The target is a RecX family transcriptional regulator from Lichenifustis flavocetrariae, shown here as a sequence that may be only one domain of it: MASDTMMTERGILRKERIRMRENDQNGLDAAMIMRMATGYLARYSASTHRLRQVLERRVKRWHDTRKLPHMDASEVASLLDEVVRRLNQIGLLDDTAFAVARTERLVHKGLPRARVRLALAAEGIDPRQAELDAIMVDDEAAQARRFAARKRLGPFRSRSPELYRDKDIRSLIRAGFSPRHAIAVVDGEGNQQE
The binder is an 84-residue minibinder, and it starts out as: GEEFEFQITFNAILDTYATVKKLKKKLKKMDDDSDEADKTRDRIFDQLDKLRNLVKLVLGMEDVPRTEDQEDDLAEIRQFLKQQ

Backbone model:
């Protein structure tokens, strides 16, 4: 069992050194992967799916930098399962909380429903859950105005919006809005948000 | 047990707080309209939300005594979060 005293308690955290110190022929263990995971989660928000992808790459890199043969895929999967289980138990990894927070942010940024759903799916989250659907906004025009306000496009520009009309329309289309909604926002008033 | 969970969670709080402060400092030097700035804002929002949740989790661990330094750190971080 890893000692709790190996975690720093104050100030700038120092990463715990690799705890398992036997010899160079020993493989990577769950304690080392746990440290990789907690370090990543301190810097980035992640779903279980994303975290597993990251850890798989880091395990491969760990062996590559040491010129060791890669671990069998089933062995890596077993170690990742254990790490994920522990992280869930202590609350550092929670896909439900991740999904809700990510959906709320994307909606607040003004992304259209289709793009919010694609972004959630890319994180391994089923976007059709009722809880997430309740957060999403069906009104594409409202979302297009929210996006434009945040990015200062069209009428939300402080200077010379007419000079940038075509550029701003393209920005909205690139964000996933239909041309009709993109044109309407850029050519319309920018005062109907919240 | 619960003491082990506290130490991991508290270390995550400190790391996440440091990340937010570092990202905010970097953001001030970026072109506001750049894609890099937009991505940095996304990371800041994500890590602020995580920090709030972790602090809530630690405060719910009422049976684990905290050191004076840990209390000082939590008070600083909670005040920081109120200003966000």
């Amino acid at each position: 069992m890893a000692s709790d005293t190996m975690m720093t308690e104050r100030g700038i955290l120092r990463k715990e050194r690799i705890r398992m110190r036997e010899n160079d022929q020993n493989g990577l263990d769950a304690a080392m992967i746990m440290r990789m995971a907690t370090g990543y989660l301190a810097r980035y928000s992640a779903s279980t799916h994303r975290l597993r992808q990251v850890l798989e790459r880091r395990v491969k890199r760990w062996h590559d930098t040491r010129k060791l043969p890669h671990m069998d895929a089933s062995e890596v999967a077993s170690l990742l399962d254990e790490v994920v289980r522990r992280l869930n138990q202590i609350g550092l990894l929670d896909d439900t909380a991740f999904a809700v927070a990510r959906t709320e942010r994307l909606v607040h940024k003004g992304l259209p429903r289709a793009r919010v759903r694609l972004a959630l799916a890319a994180e391994g989250i089923d976007p059709r859950q009722a809880e997430l659907d309740a957060i999403m906004v069906d009104d594409e025009a409202a979302q297009a105005r929210r996006f434009a306000a945040r990015k200062r496009l069209g009428p939300f520009r402080s200077r010379s919006p007419e000079l940038y009309r075509d550029k701003d329309i393209r920005s909205l289309i690139r964000a996933g809005f239909s041309p009709r909604h993109a044109i309407a926002v850029v050519d319309g008033e920018g005062n109907q948000q919240e | 047990g619960e003491e082990f969970e506290f130490q991991i969670t508290f270390n995550a709080i400190l790391d996440t707080y440091a990340t937010v402060k570092k990202l905010k400092k970097k953001l001030k030097k970026m072109d506001d309209d750049s894609d890099e700035a937009d991505k940095t804002r996304d990371r800041i929002f994500d890590q602020l939300d995580k920090l709030r949740n972790l602090v809530k989790l630690v405060l719910g661990m009422e049976d684990v005594p905290r050191t004076e330094d840990q209390e000082d750190d939590l008070a600083e971080i909670r005040q920081f979060l109120k200003q966000q």

RecX proteins are best known as modulators of the recombinase RecA. The site in question is mostly helical. Target residues T38, L41, A42, R43, R86, I90, A97, A101, R102, R105, K109, R150 and K151 sit in helices, while Y44, S45, G91, L92, D94 and R152 sit in loops. It is a strongly basic surface with a few small greasy patches. Every structure and every binding call below comes from structure prediction, not from measurement. The starting binder has three helices but no settled predicted pose on the target, so its contacts can't be read. Each step tries one or two mutations on the running best, and a change is kept only if it is predicted to bind better.

What happens if helix 1 takes Q7I while helix 2 takes D42Y? The pair is predicted to bind worse, so the start remains the running best. Q7I swaps a polar side chain for a greasy one, and D42Y trades a small acid for a bulky aromatic. Neither version has a settled pose, so contacts can't explain the result. Losing a negative charge against such a basic target may contribute, but the two changes can't be separated.

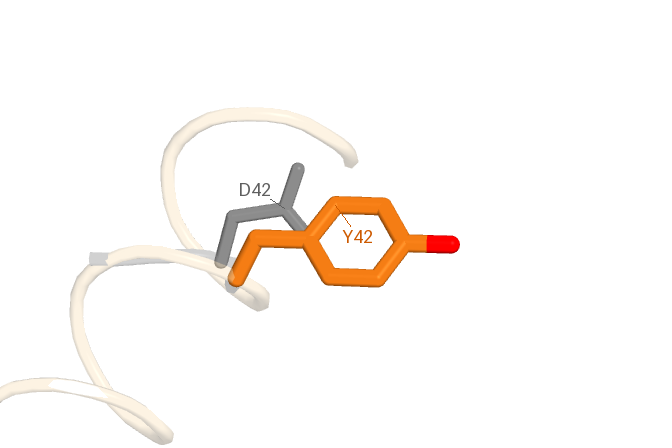
Close-up of D42Y, with the old side chain gray and the new one orange; no target residue is close enough to be drawn, though any that were would be blue. Throughout, dashed lines are the polar contacts of just the one model drawn; the text follows the consensus of the predictions, so the two can differ.

Does an acid at the start of helix 2 matter? D38Q tests this by keeping a polar side chain and removing its charge. The predicted effect is negative, and D38 stays. The pose is unsettled before and after, so no contact can be blamed. The loss does fit a simple inference: a neutral glutamine can't attract lysines and arginines as an aspartate can.

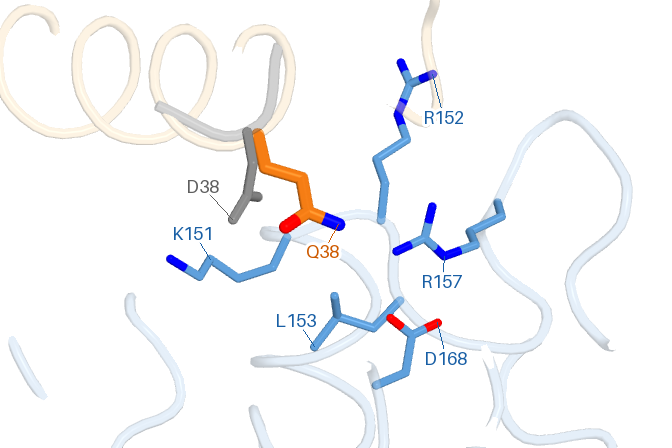
Close-up of D38Q, with target residues K151, R152, L153, R157 and D168 drawn.

Can helix 1 accept a proline in place of a phenylalanine, as in F10P? This is a poorer predicted binder, and the mutation is dropped. It removes a large aromatic side chain and puts a rigid residue in the helix. Proline lacks the backbone NH that helices use for hydrogen bonding, so the likely trouble is in the binder's own fold. The unsettled poses can't confirm that.

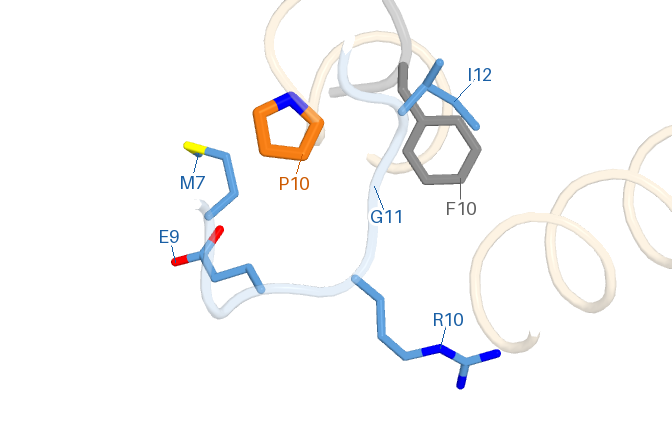
Close-up of F10P, with target residues M7, E9, R10, G11 and I12 drawn.

How about greasy side chains at two polar positions, Q7L in helix 1 and D46I in helix 2? Together they are predicted to diminish binding, and neither is carried forward. D46I also deletes a negative charge, which is a plausible cost near a basic surface. Still, the step doesn't show which mutation does the harm, and there is no settled pose to consult.

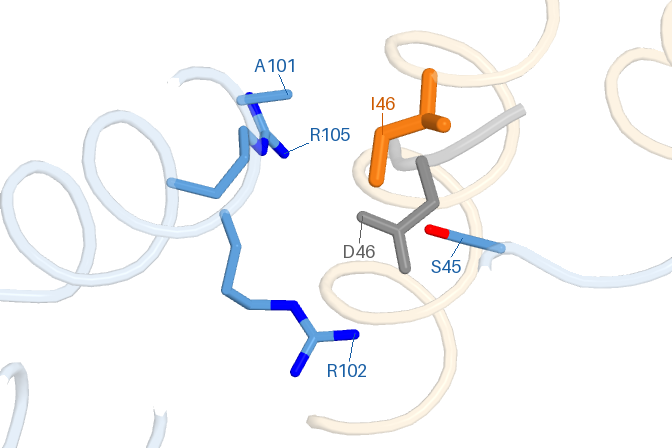
Close-up of D46I, with target residues S45, A101, R102 and R105 drawn.

If acids suit a basic target, does adding one in helix 2 with Q47E help? It is predicted to be harmful, so Q47 stays. Glutamate is nearly the same size as glutamine, but it carries a charge and loses the amide's ability to donate a hydrogen bond. That lost donor may matter here, though no readable contact proves it. Extra negative charge is evidently not a benefit everywhere.

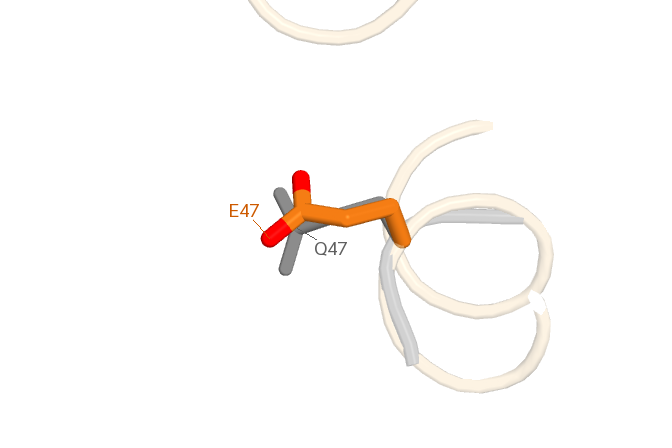
Close-up of Q47E, where no target residue is close enough to be drawn.

And a proline in the middle of helix 2, through F45P? The prediction is for worse binding, and the running best doesn't change. As with F10P, an aromatic side chain disappears and a helix-breaking residue arrives. Damage to the helix is a reasonable inference, but the loss of the ring could count too, and the contacts can't tell these apart.

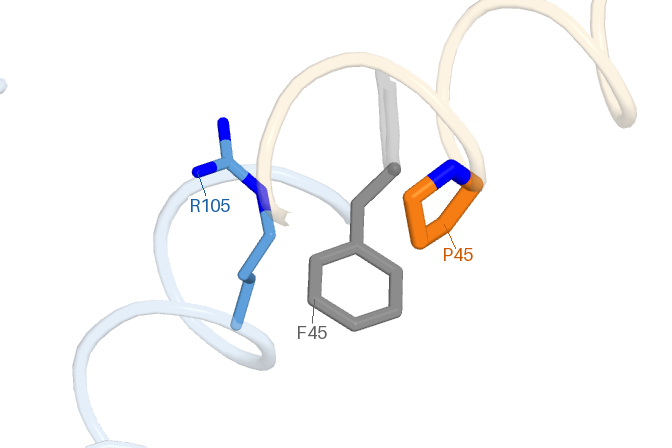
Close-up of F45P, with target residue R105 drawn.

What if the charge near the start of helix 1 is reversed with E5R? The binder is predicted to bind worse for it, and E5 is retained. Arginine is longer than glutamate and positively charged, so repulsion from this arginine-rich target is the natural suspect. With no settled pose on either side, it remains only that.

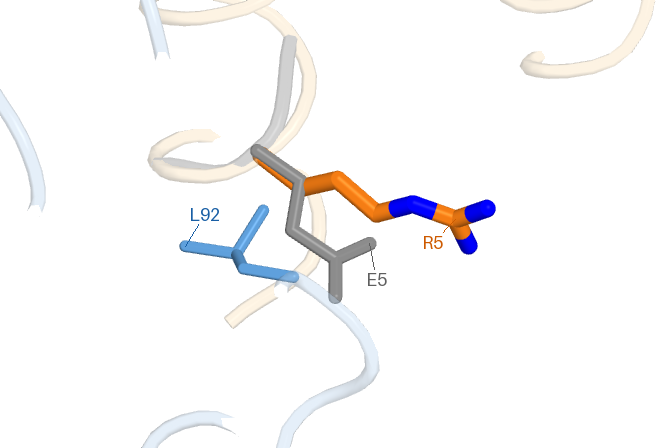
Close-up of E5R, with target residue L92 drawn.

Position 42 has already been tried as a tyrosine, but what if it keeps its charge and merely grows longer, as in D42E? This too is a poorer predicted binder, and the aspartate stays. Charge alone therefore doesn't account for the preference. The extra length of glutamate may fit less well, although the unsettled poses don't show how.

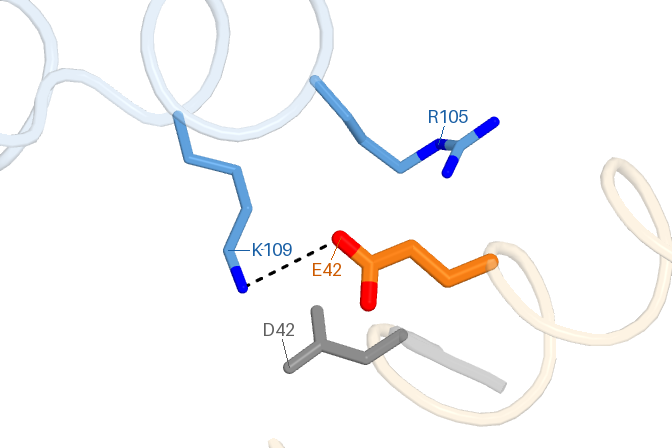
Close-up of D42E, with target residues R105 and K109 drawn.

Can the loop take a proline while helix 2 gives up a lysine, with D32P and K50A made together? The predicted effect is negative, and both are discarded. D32P removes an acid and stiffens the loop, while K50A cuts a long charged side chain down to a methyl group. Either could be responsible, and no contacts are available to decide between them.

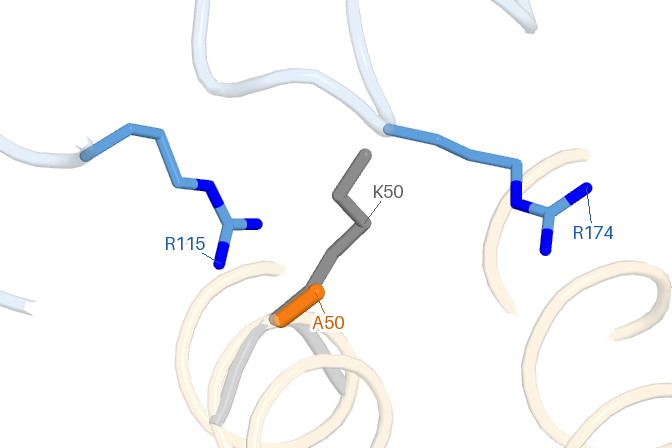
Close-up of K50A, with target residues R115 and R174 drawn.

Now the reverse of the glutamate test: does position 42 work if it keeps its size but loses its charge, as in D42N? It is predicted to diminish binding, and D42 survives again. Asparagine is almost the same shape as aspartate but neutral. Alongside D42E, this suggests that both the charge and the short length matter, an inference from outcomes rather than from visible contacts.

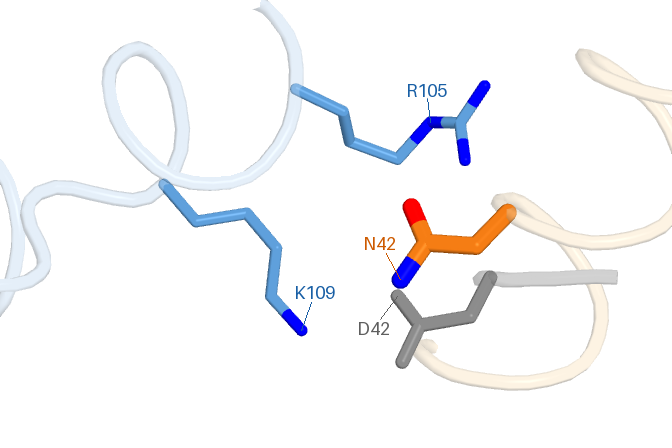
Close-up of D42N, with target residues R105 and K109 drawn.

Would a large aromatic help in helix 1, using N11F? The model says no: this is predicted to bind worse, and N11 is kept. The mutation replaces a modest polar side chain with a bulky greasy ring. Such a ring needs a greasy place to go, and perhaps it finds none, but the poses are too uncertain to say.

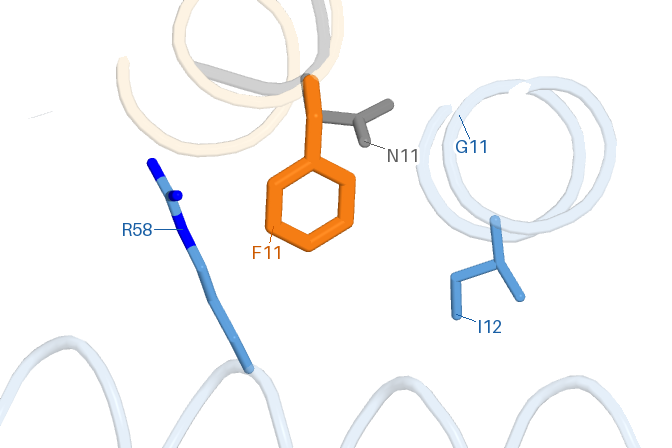
Close-up of N11F, with target residues G11, I12 and R58 drawn.

What does a positive charge do at a greasy position in helix 1, as in I8R? It is predicted to be harmful, and I8 stays. Arginine is longer, polar and charged. It could disturb packing inside the binder or repel the basic target, and without a settled pose the two can't be told apart.

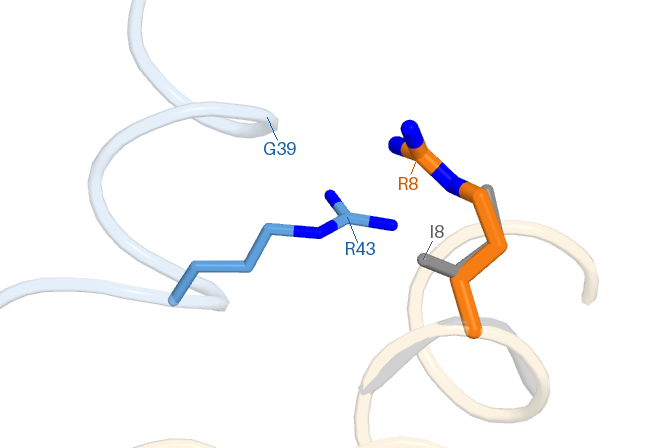
Close-up of I8R, with target residues G39 and R43 drawn.

Glutamate has been tried at position 47, so could a histidine serve there instead? Q47H is a poorer predicted binder as well, and the glutamine remains. Histidine can form hydrogen bonds, but its ring is a different shape from glutamine's flexible amide chain. Since neither replacement is favored, the amide itself may be what suits this spot.

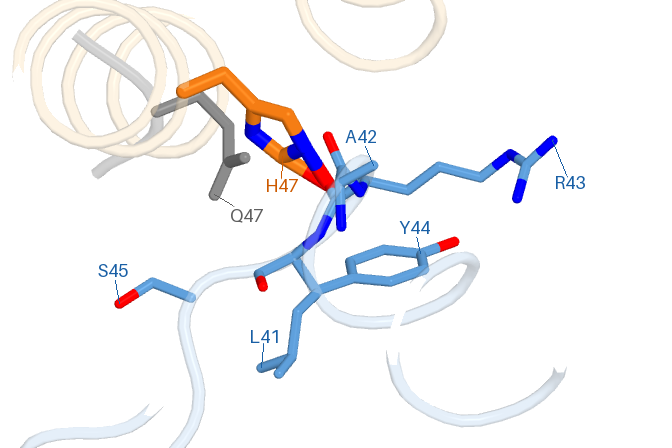
Close-up of Q47H, with target residues L41, A42, R43, Y44 and S45 drawn.

What about removing a positive charge from helix 3 with R78Q? This is predicted to boost binding by a large margin, and Q78 joins the running best. The pose also settles enough for contacts to be read. Oddly, Q78 itself has no steady contact with the target, so the interface doesn't explain the gain. One less positive charge facing a basic protein may help at a distance, but that is a guess.

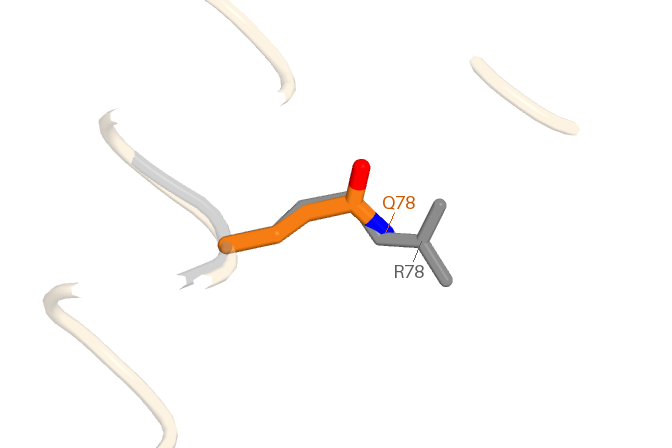
Close-up of R78Q, where no target residue is close enough to be drawn.

Is a bigger greasy side chain useful near the end of helix 2, as in L54F? Here the predicted effect is positive, and F54 is carried forward. Leucine already packs against the target's L92, and phenylalanine keeps that contact with a larger, aromatic surface, which probably suits the greasy loop residue. Other contacts appear too: the binder's E5 packs on I90, D46 forms a salt bridge with R102, and K50 packs on S45.

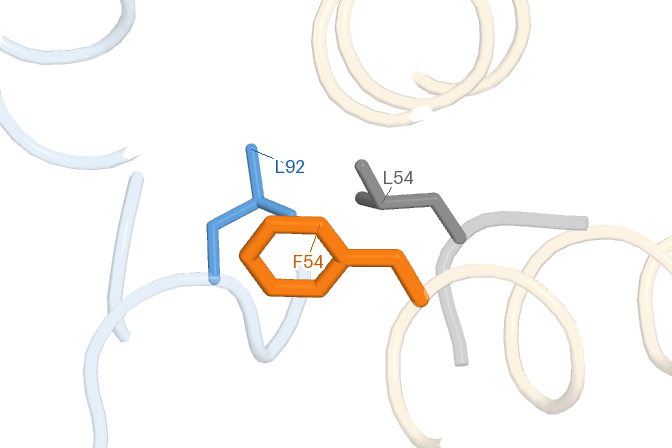
Close-up of L54F, with target residue L92 drawn.

Can the same logic extend to helix 1 with A12L, while helix 2 takes N53R? The pair is predicted to bind better, and both mutations are kept. A12 makes only slight contact with A42 and L92, whereas L12 packs on L41, A42 and L92, so the added greasy surface is a likely contributor. N53 has no steady contact, and R53 packs on A97. There are side effects: D15 now packs on A42 and D33 forms a salt bridge with R152, but Q47 loses a hydrogen bond to the backbone of L41, K50 no longer packs on L41, and the binder's R43 sits near the target's own R43, like charge against like. The two mutations were not tested apart, so the credit is shared.

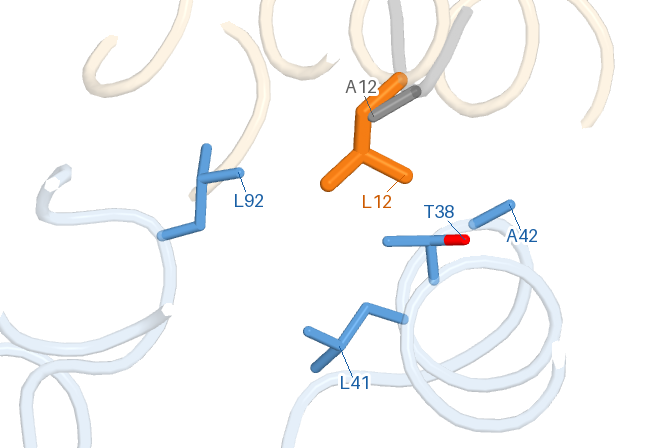
Close-up of A12L, with target residues T38, L41, A42 and L92 drawn.

Does that loop salt bridge earn its place, or will D33Q do as well? The swap is predicted to be harmless, with binding about the same, so D33 stays in the running best. The glutamine gives up the salt bridge but still packs on R152. Perhaps that packing makes up for the lost charge pair, or perhaps the pair contributes little in the first place.

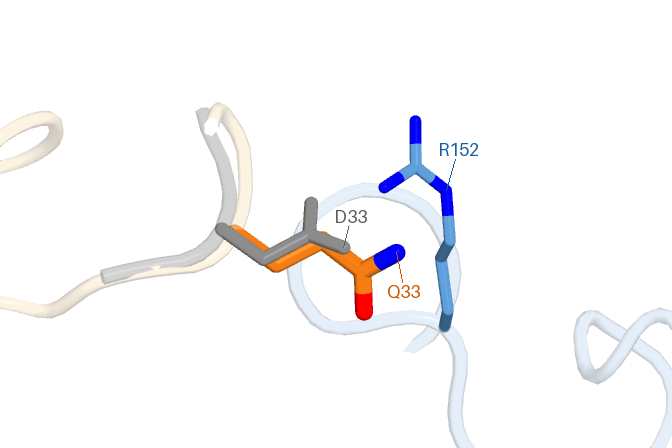
Close-up of D33Q, with target residue R152 drawn.

The overall best is therefore the start plus R78Q, L54F, A12L and N53R, predicted to bind far better than the original: GEEFEFQITFNLILDTYATVKKLKKKLKKMDDDSDEADKTRDRIFDQLDKLRRFVKLVLGMEDVPRTEDQEDDLAEIQQFLKQQ

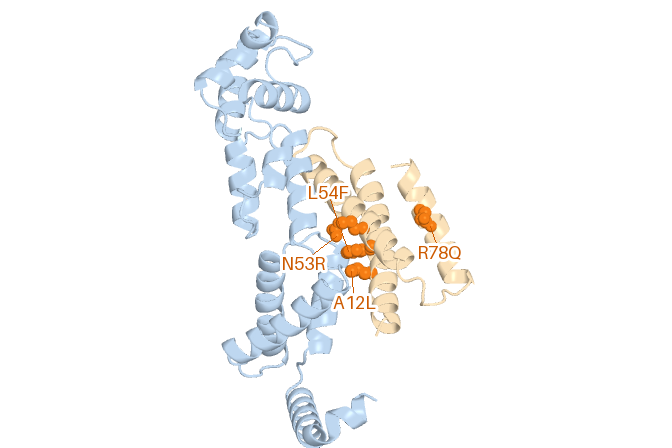
The whole final complex, with the target pale blue, the binder pale orange and the side chains that differ from the start shown as orange spheres.

What does this target want from a binder? Above all, the predictions favor short acids along one stretch of helix 2. In the final model D38 forms salt bridges with K109, R150 and K151, D42 with R105 and K109, and D46 with R102 and R105. At position 42, tyrosine, glutamate and asparagine are all predicted to be worse, though the tyrosine came with a second change. D38Q fits the same picture, while D46I was tested only alongside Q7L.

Next come greasy side chains around L92. L12 and F54 both pack there, with L12 also reaching L41 and A42, and T9 adds a smaller contact. Between these patches, polar side chains hold the target's backbone: Q47 hydrogen-bonds to A42 and S45, K50 to L41 and Y44, and T19 to A42. Glutamine is favored over glutamate or histidine at position 47. The case for K50 is weaker, because K50A was tried only together with D32P.

The predictions speak against proline within helices 1 and 2, and against new positive charge at positions 5 and 8 of helix 1. Arginine is not ruled out everywhere, since R53 packs on A97 in the best design. The loop acid at position 33 looks optional. Two cautions remain. The early steps were judged without a settled pose, so matching them to the final contacts is hindsight. And the largest predicted gain, from R78Q, comes from a residue that makes no steady contact with the target at all.